# Fitting a minibinder to an archaeal MobB domain

The site on this target mixes oily side chains, charged groups and backbone that can hydrogen-bond, so a binder must cover the first without stranding the others away from water. The target is a molybdopterin-guanine dinucleotide biosynthesis protein B (MobB) domain-containing protein from a Candidatus Lokiarchaeota archaeon. Every structure and binding outcome here was predicted from a modelled interface, and none was measured.

Target sequence: MKVISVIGYSGSGKTHIIEFLIKKFKTEFDIEVSVIKYIHEHKIDEEGKDSFKFSEVGAVFSVIKNKFNQNAIYLNKKISLDALINWLNKSPYKVDLIIIESFRNVSYPTLLCVKELKDIDTQLNKNVKAISGLITLNKANEKRKDQIPIFSIEQNFERFTKIFKIS

Starting 85-residue minibinder: MKKKGIEITGSSSLQEFEPGSIIIITISVPKDIENADELFEEWVKTLPEEAPDDPNITARIIEDAEVDDDYITFTLTIGISKAEN

Here is the predicted structure of the unmutated complex.
Amino acid sequence: MKVISVIGYSGSGKTHIIEFLIKKFKTEFDIEVSVIKYIHEHKIDEEGKDSFKFSEVGAVFSVIKNKFNQNAIYLNKKISLDALINWLNKSPYKVDLIIIESFRNVSYPTLLCVKELKDIDTQLNKNVKAISGLITLNKANEKRKDQIPIFSIEQNFERFTKIFKIS
Amino acid sequence: MKKKGIEITGSSSLQEFEPGSIIIITISVPKDIENADELFEEWVKTLPEEAPDDPNITARIIEDAEVDDDYITFTLTIGISKAEN
């Protein structure tokens, strides 16, 4: 099993790329992908806002429970990303690839998704191996040399799998 | 790193979840697995549990599966509660 990281600002094309990867790996390569997505507090949508006023996490889950007809379970525990990755690795299901989405303090091979060139330097780190996202709609951005490659994942999937060493 | 028989732990140990945030985990399984929902429920019970008396409260919700032609996709949503004091 492998772990790769995908980061990028809202509007970078990150979600589309992850959906493409899941479908492409599953249908063409028999690679089952699981995703661990991190949503920061201030990015939770306005529809859950009143739920937080009644009870922090508990109120939010109660609203979701009613919508999906499920029981909420309240846990008093600290959860780490390492523990979640290990838990997925012990899955009774086939999980060949884990994509960790929006985690910025990790050393896994990282795909950085950006809309434009100016968004790169503030997010770049030593684990970024490739850059993609809406930036690739302008083909001129792909002609850079001696730098971390910028390319369309959809149009250059083999290059992606080679860089990230996914067979 | 995984192929050396050692879990990669050092760098992700700096990643902590902020109170008030949500973690969403998705897993897709072949549609032909018998009792897939019971198997998922039993597996979810094995989520790591640590640090009693931790002021952080974590809740989980088991959402219904989405079924397509070949797969069942389970989604687990974990909320991270704020610490008080």
């Amino acid at each position: 099993m492998k772990v790769i990281s995908v980061i990028g600002y809202s509007g970078s094309g990150k979600t589309h790329i992850i959906e493409f990867l899941i479908k492409k790996f599953k249908t063409e390569f028999d690679i089952e992908v699981s995703v661990i997505k991190y949503i920061h507090e201030h990015k939770i949508d306005e529809e859950g806002k009143d739920s937080f006023k009644f009870s922090e996490v508990g109120a939010v889950f109660s609203v979701i429970k009613n919508k999906f007809n499920q029981n909420a379970i309240y846990l008093n525990k600290k959860i780490s990303l390492d523990a979640l990755i290990n838990w997925l690795n012990k899955s009774p299901y086939k999980v060949d690839l884990i994509i960790i989405e929006s985690f910025r303090n990790v050393s896994y091979p990282t795909l950085l998704c950006v809309k434009e060139l100016k968004d790169i330097d503030t997010q770049l780190n030593k684990n970024v191996k490739a850059i993609s996202g809406l930036i690739t709609l302008n083909k001129a951005n792909e002609k850079r040399k001696d730098q971390i490659p910028i390319f369309s994942i959809e149009q250059n999937f083999e290059r992606f799998t080679k860089i990230f060493k996914i067979s | 790193m995984k192929k050396k028989g050692i879990e990669i732990t050092g760098s992700s140990s700096l990643q902590e979840f902020e109170p008030g945030s949500i973690i969403i985990i998705t897993i897709s399984v072949p549609k032909d697995i018998e009792n897939a929902d019971e198997l998922f429920e039993e597996w979810v019970k094995t989520l790591p549990e640590e640090a009693p008396d931790d002021p952080n409260i974590t809740a989980r919700i088991i959402e219904d599966a989405e079924v397509d032609d070949d797969y069942i996709t389970f989604t687990l949503t974990i909320g991270i509660s704020k610490a008080e004091n």

At the start, the binder's first strand paired with target Val35, Lys37 and Ile39, its helix lay against target Trp87 and Tyr93, and its N-terminal loop reached target Leu81. Each mutant was made from, and compared with, the best sequence so far, called the working design. All substitutions are in the binder.

## 1. P19N+A51H+K82N

Variant P19N+A51H+K82N, scored against the target, showed a large predicted loss in affinity. Binder loop residues Pro19 and Ala51 had only grazed target Glu41 and Asn76, and binder Lys82 had no lasting contact. The mutant could not be placed reliably, and those sparse contacts do not explain why.

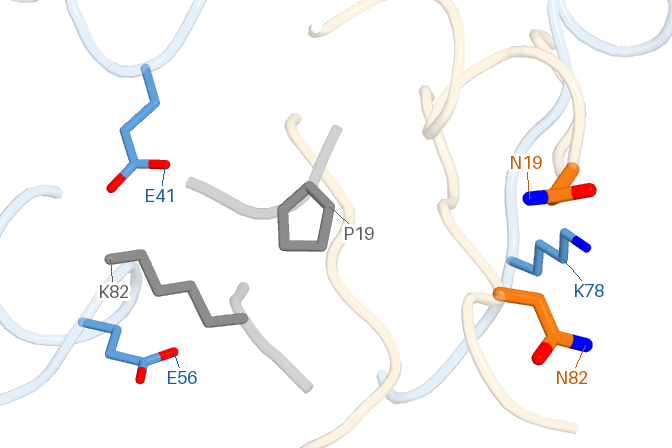
P19N and K82N laid onto the earlier pose near target Glu41, Glu56 and Lys78, with old side chains gray, new ones orange and target residues blue. In every panel, a dashed line is a polar contact in that particular model; the text follows the consensus of the predictions, so the two can differ.

## 2. F74T+I80M+S81A

In this binder, F74T+I80M+S81A reduced predicted binding. All three lay in the third strand, where only Phe74 brushed the target, at Tyr93. No dependable pose emerged. Losing an aromatic ring may have weakened the binder's own fold.

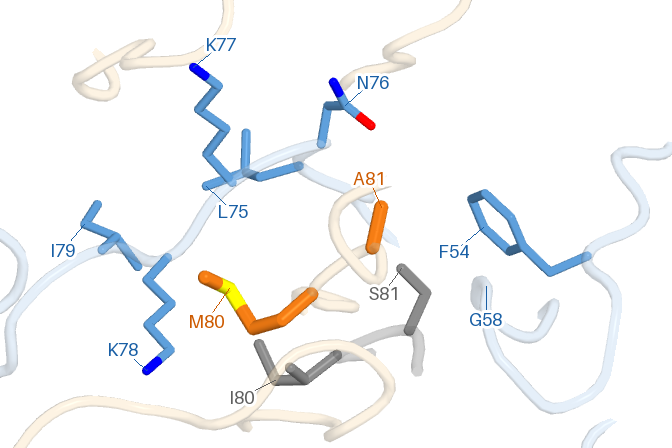
I80M and S81A, with target Phe54, Gly58 and Leu75 to Ile79.

## 3. I27L+Y71A+T77N

Following I27L+Y71A+T77N, modelled binding was essentially unaltered. In a shifted pose, binder Leu27 kept target Tyr93 but lost Val95, and binder Asn77 still lay against target Phe61. Binder Ala71 gave up the tyrosine's contacts with target Lys26 and Glu32, which therefore seemed dispensable. The starting sequence remained the working design.

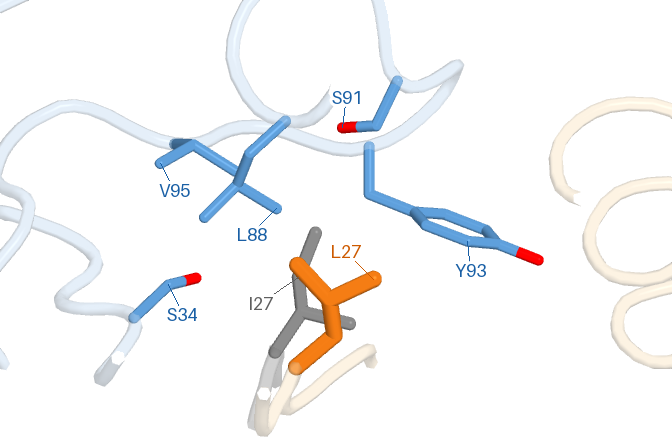
I27L among target Leu88, Tyr93 and Val95.

## 4. I6K+T58I+E63F

The I6K+T58I+E63F mutant's affinity was estimated to be higher than the working design's. The pose shifted, and binder loop position 6, previously unengaged, made a backbone hydrogen bond to target Asn89. In the second strand, binder Ile58 stayed marginal, while position 63 moved from target Phe68 to Asn71 and Ile73, the latter a natural partner for a phenyl ring. Binder Glu7 also paired with the backbone of target Met1, and binder Ile8 settled on target Ile85 and Asn89. The substitutions were carried forward together.

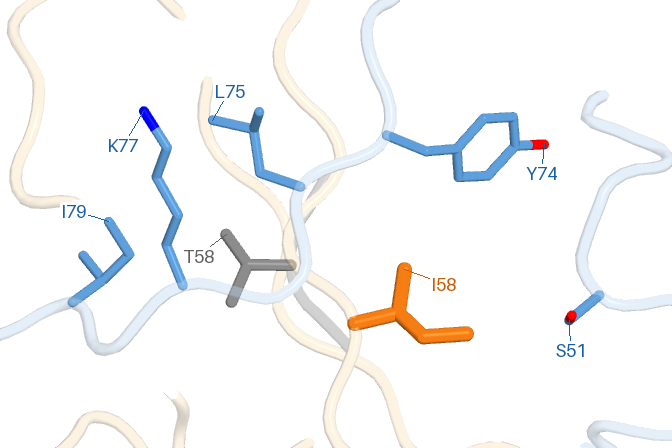
T58I near target Tyr74, Leu75 and Lys77.

## 5. S12I+F17L+S28T

The S12I+F17L+S28T mutant's predicted grip was far looser than before. Binder Phe17 had nestled among target Tyr38, Ile79, Ser80, Leu81, Leu84 and Phe103, whereas leucine reached only Tyr38. Binder Ile12 found target Phe103, Asn105 and Val106 as the pose moved, and Thr28 remained peripheral. Leucine probably could not fill the ring's hydrophobic pocket.

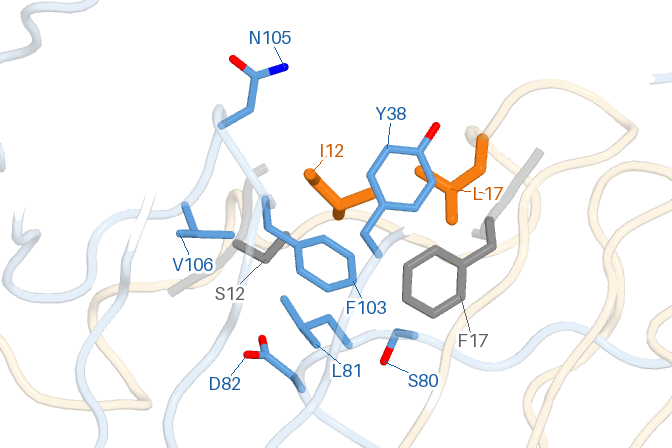
F17L and S12I, with target Tyr38, Leu81, Phe103 and Val106.

## 6. K6I+F63L+E84K

In the model, the K6I+F63L+E84K mutant engaged the target about as strongly as the working design did, and it was not kept. Binder Ile6 retained the backbone bond to target Asn89, binder Leu63 returned to target Phe68, and binder Lys84 lost the glutamate's contact with target Glu47 and Gly48. Neither Lys6 nor Phe63 thus appeared essential to the earlier gain.

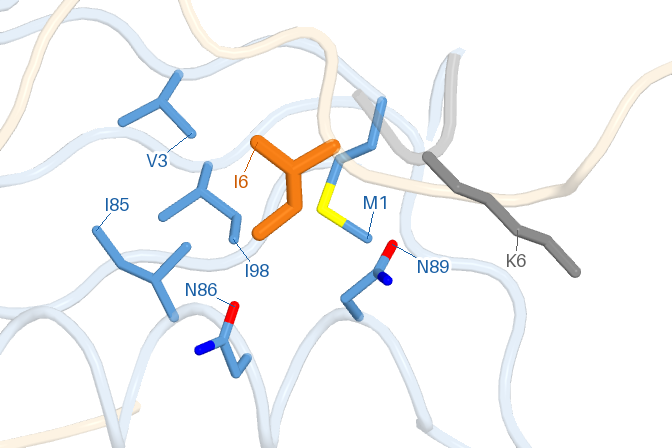
K6I near target Met1, Val3 and Asn89.

## 7. S11G+A65S+I78F

Variant S11G+A65S+I78F, scored against the target, gave a predicted gain in affinity. Binder position 11 traded backbone bonds with target Ser107 for one to Tyr108, while binder Ser12 took up Ser107 and binder Gln15 paired with target Leu81. Glycine's flexibility may have let the loop reseat. Binder Phe78 covered target Leu84 as isoleucine had, and Ser65 made no lasting contact. This mutant became the working design.

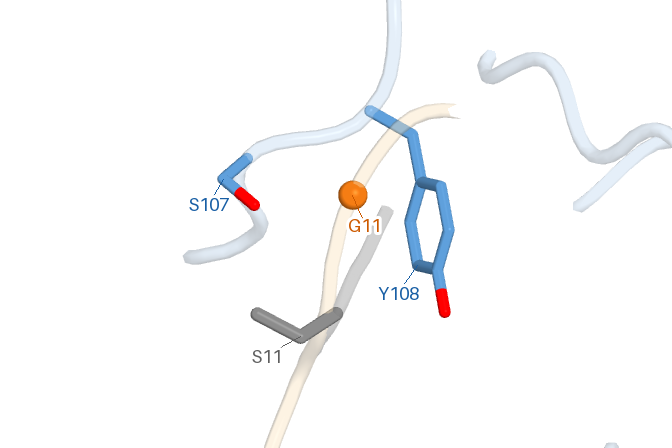
S11G beside target Ser107 and Tyr108, with the old binder laid onto the new pose.

## 8. K3R+I58F+A59G

In this binder, K3R+I58F+A59G sharply reduced predicted binding. Binder Arg3 exchanged a hydrogen bond to the backbone of target Ser91 for one to Tyr93, and Phe58 stayed marginal. Binder position 59 lost its backbone pairing with target Leu75, and the pose shifted. Glycine is a poor strand former and may have frayed this edge.

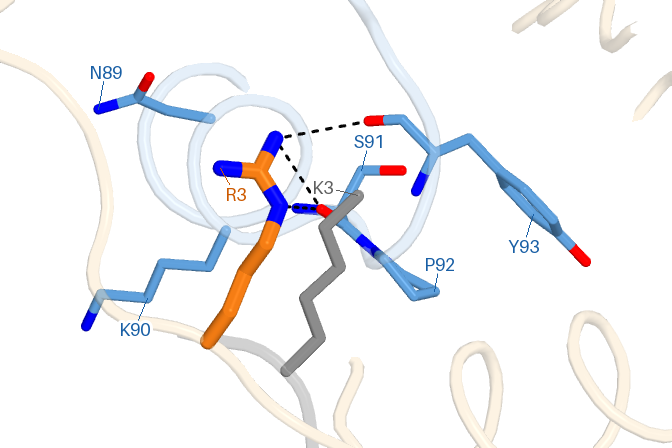
K3R near target Ser91, Pro92 and Tyr93.

## 9. E16Q+I22E+I23E

Following E16Q+I22E+I23E, predicted binding was greatly reduced, and no trustworthy pose remained. Binder Glu16 had formed a salt bridge with target Lys78. In the first strand, binder Ile22 had paired with and leaned on target Ile39, while Ile23 grazed target Ile36 and Leu84. Carboxylates are costly to bury and probably disrupted this nonpolar seam.

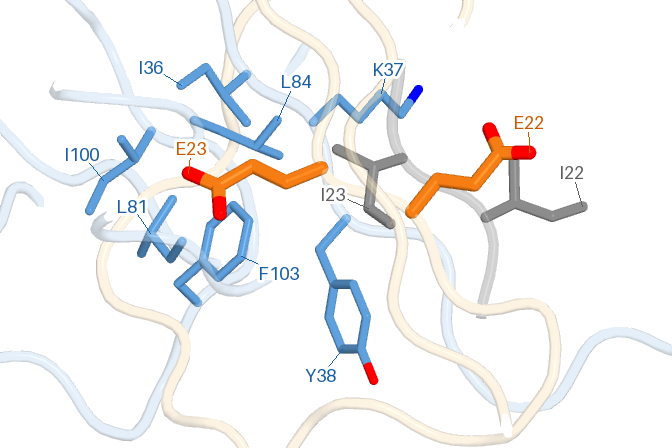
I22E and I23E laid onto the earlier pose near target Ile36, Tyr38 and Leu84.

## 10. K6I+S12A+P48A

The K6I+S12A+P48A mutant's affinity was estimated to be close to that of the working design, which was retained. Binder Ile6 lost the lysine's salt bridge with target Asp96, and binder Ala48, in the helix, lost target Leu75. Positions 6, 12 and 48 still made backbone bonds to target Asn89, Ser107 and Lys77, which may explain the tolerance.

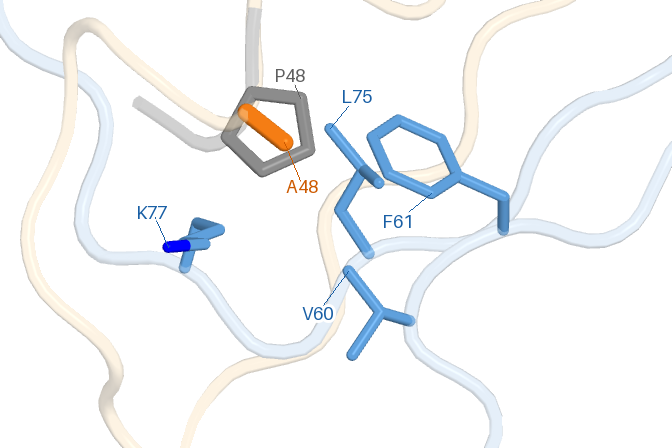
P48A near target Phe61, Leu75 and Lys77.

## 11. I8N+A51Q+P52Y

The I8N+A51Q+P52Y mutant's modelled grip was looser than before. Binder Ile8 had rested on target Ile85, Asn86 and Asn89, but polar asparagine left that helix, and the neighbouring backbone bonds to target Met1 disappeared. Binder Gln51 lost its bond to target Lys77, and binder Tyr52 swapped pairing with target Lys78 for a hydrogen bond to Ile79. With the pose shifted, either loop could have been responsible.

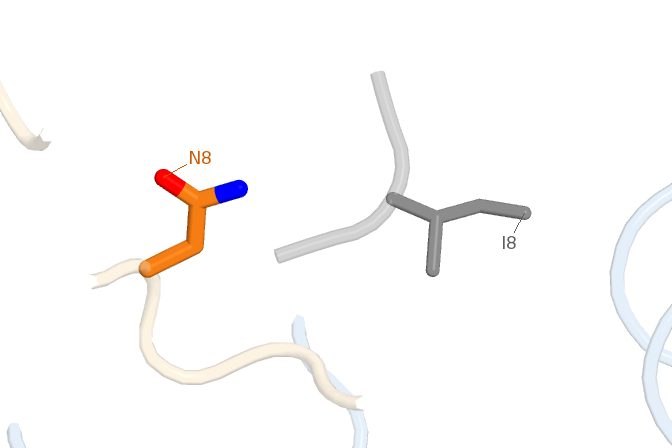
I8N, with the old binder laid onto the new pose and no target residue close enough to draw.

## 12. I25A+V44F+Y71R

The I25A+V44F+Y71R mutant was predicted to engage the target less strongly than the working design did. Alanine at first-strand position 25 was too short to cover target Ile36 and Leu84, plausibly leaving a gap. Binder Phe44 kept target Trp87 but exchanged Ile73 for Phe61. Binder Arg71 gained a salt bridge with target Glu32 while approaching the like-charged Lys26.

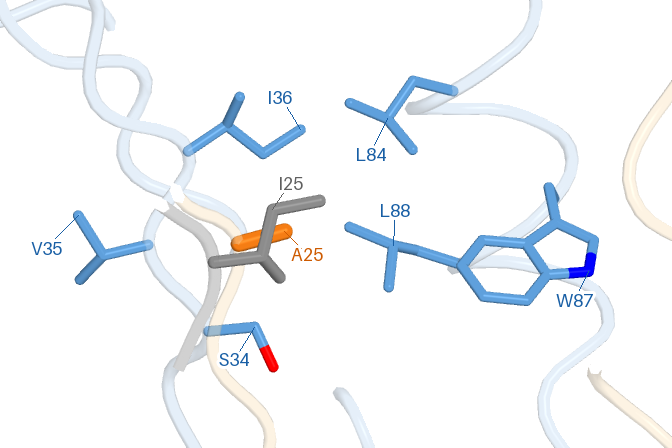
I25A among target Val35, Ile36 and Leu84.

## 13. G11S+V44I+Y71F

Variant G11S+V44I+Y71F, scored against the target, showed a predicted loss in affinity. Restored binder Ser11 bonded to target Ser107 instead of Tyr108, and binder Ile8 slipped off target Ile85. Binder Ile44 kept target Trp87 but lost Ile73, and binder Phe71 still touched target Lys26. This fitted a preference for glycine at 11 without isolating it.

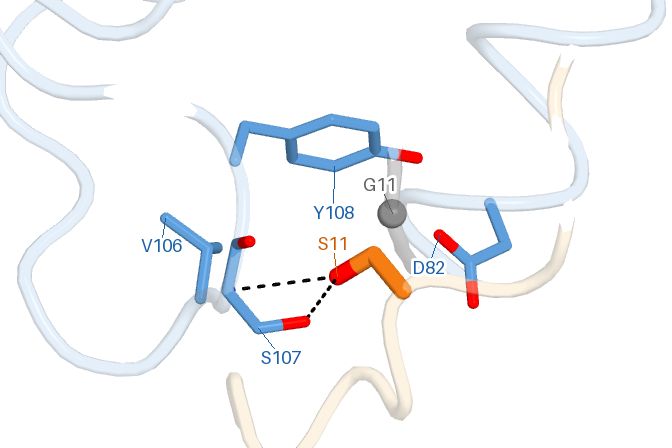
G11S near target Val106, Ser107 and Tyr108.

## 14. I8T+T26A+Y71T

In this binder, I8T+T26A+Y71T markedly reduced computed binding. Binder Ala26 preserved the backbone bonds to target Ser34 and Val35, and binder Thr71 hydrogen-bonded to target Lys26. Binder Thr8, however, only skimmed target Met1 and Asn89. As with asparagine, a polar residue seemed unable to hold target Ile85.

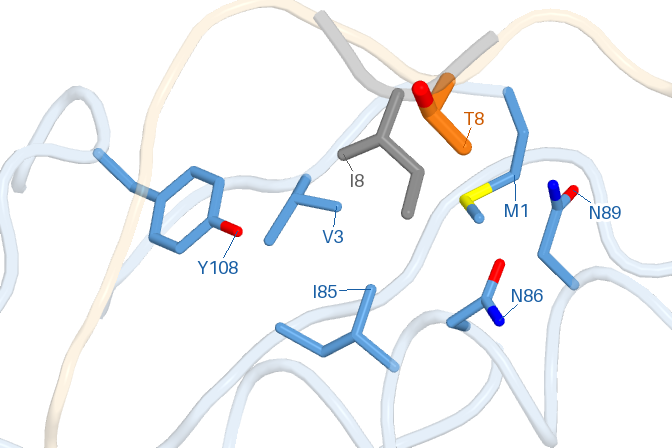
I8T near target Met1, Ile85 and Asn89.

## 15. G20L+Y71D+N85W

Following G20L+Y71D+N85W, predicted binding was much reduced. Binder position 20, in the first strand, switched backbone partners from target His42 to Glu41, and binder Asp71 formed a salt bridge with target Lys26. The formerly peripheral binder position 85, now tryptophan, reached target Tyr38, Ser80, Leu81 and Phe103. It may have crowded the pocket used by binder Phe17, and the pose moved.

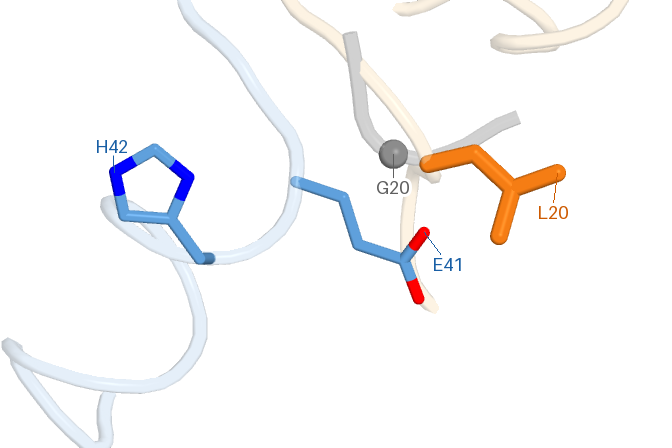
G20L beside target Glu41 and His42.

## 16. F17K+L47I+I57M

The F17K+L47I+I57M mutant's affinity was estimated to be far below the working design's. Binder Lys17 abandoned the hydrophobic pocket entirely, consistent with the cost of burying a charge there. In the shifted pose, binder Ile47 kept target Trp87 but lost Leu75, and binder Met57 lost the backbone bond to target Asn76.

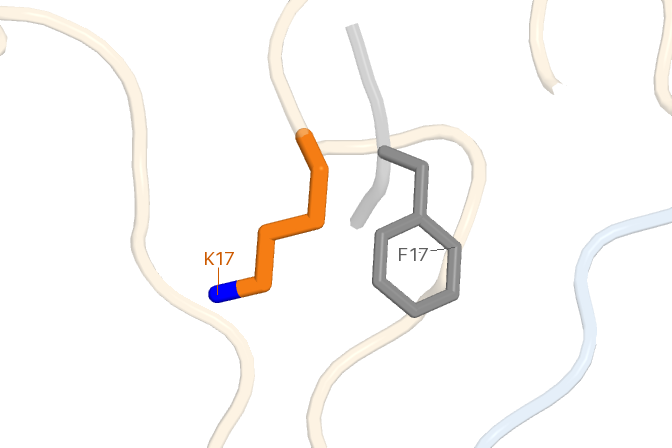
F17K, with the old binder laid onto the new pose and no target residue close enough to draw.

## 17. L14G+S21D+I57Q

The L14G+S21D+I57Q mutant's predicted grip was tighter than before. Binder Asp21 kept serine's hydrogen bond to target Tyr38 and added one to His40, both suitable donors for a carboxylate. Binder Gly14 replaced an unengaged leucine, and neighbouring Gln15 settled against target Leu81 and Phe103. Binder Gln57 retained the backbone bond to target Asn76. All three were kept, their separate contributions unresolved.

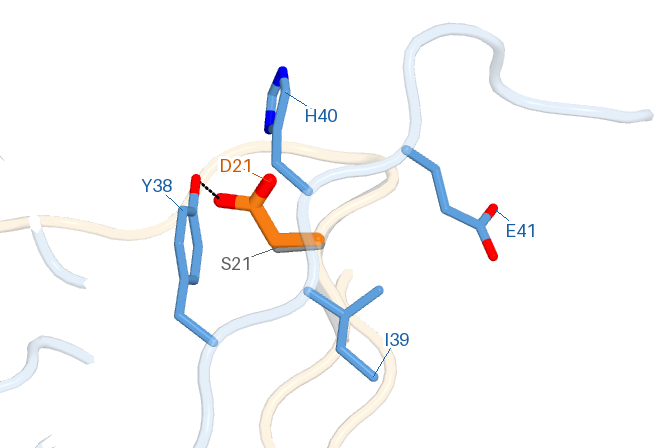
S21D near target Tyr38 and His40.

## What the predictions favor

The best design combined I6K+T58I+E63F, S11G+A65S+I78F and L14G+S21D+I57Q. Its predicted binding was far better than the starting binder's, with a confidently modelled interface.

Final sequence: MKKKGKEITGGSSGQEFEPGDIIIITISVPKDIENADELFEEWVKTLPEEAPDDPNQIARIIFDSEVDDDYITFTLTFGISKAEN

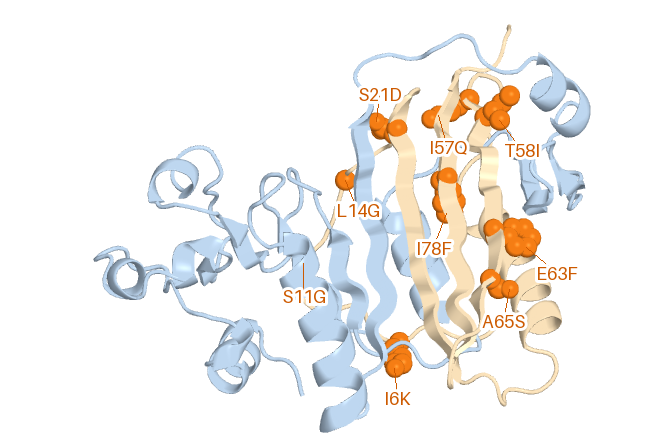
The final complex, with the target pale blue, the binder pale orange and side chains that differ from the start as orange spheres.

Because substitutions came in groups, these preferences are inferences. The predictions favored backbone pairing on two edges: binder positions 22 to 26 along target Val35 to Ile39, and 59 to 63 along target Asn71 to Leu75. They favored phenylalanine at binder position 17, in the pocket of target Tyr38, Leu81, Leu84 and Phe103, and large aliphatic side chains at 8 and 22 to 25. Binder Phe40, Trp43 and Leu47 covered target Trp87 and Tyr93 in the final model, though the two aromatics were never varied.

Around that core, the predictions favored glycine at binder loop positions 11 and 14 and aspartate at 21, facing target Tyr38 and His40. Positions 6, 48 and 63 tolerated the alternatives tried. They disfavored charge at 17, 22 or 23, polar residues at 8, alanine at 25, glycine at 59 and extra bulk competing for the Phe17 pocket.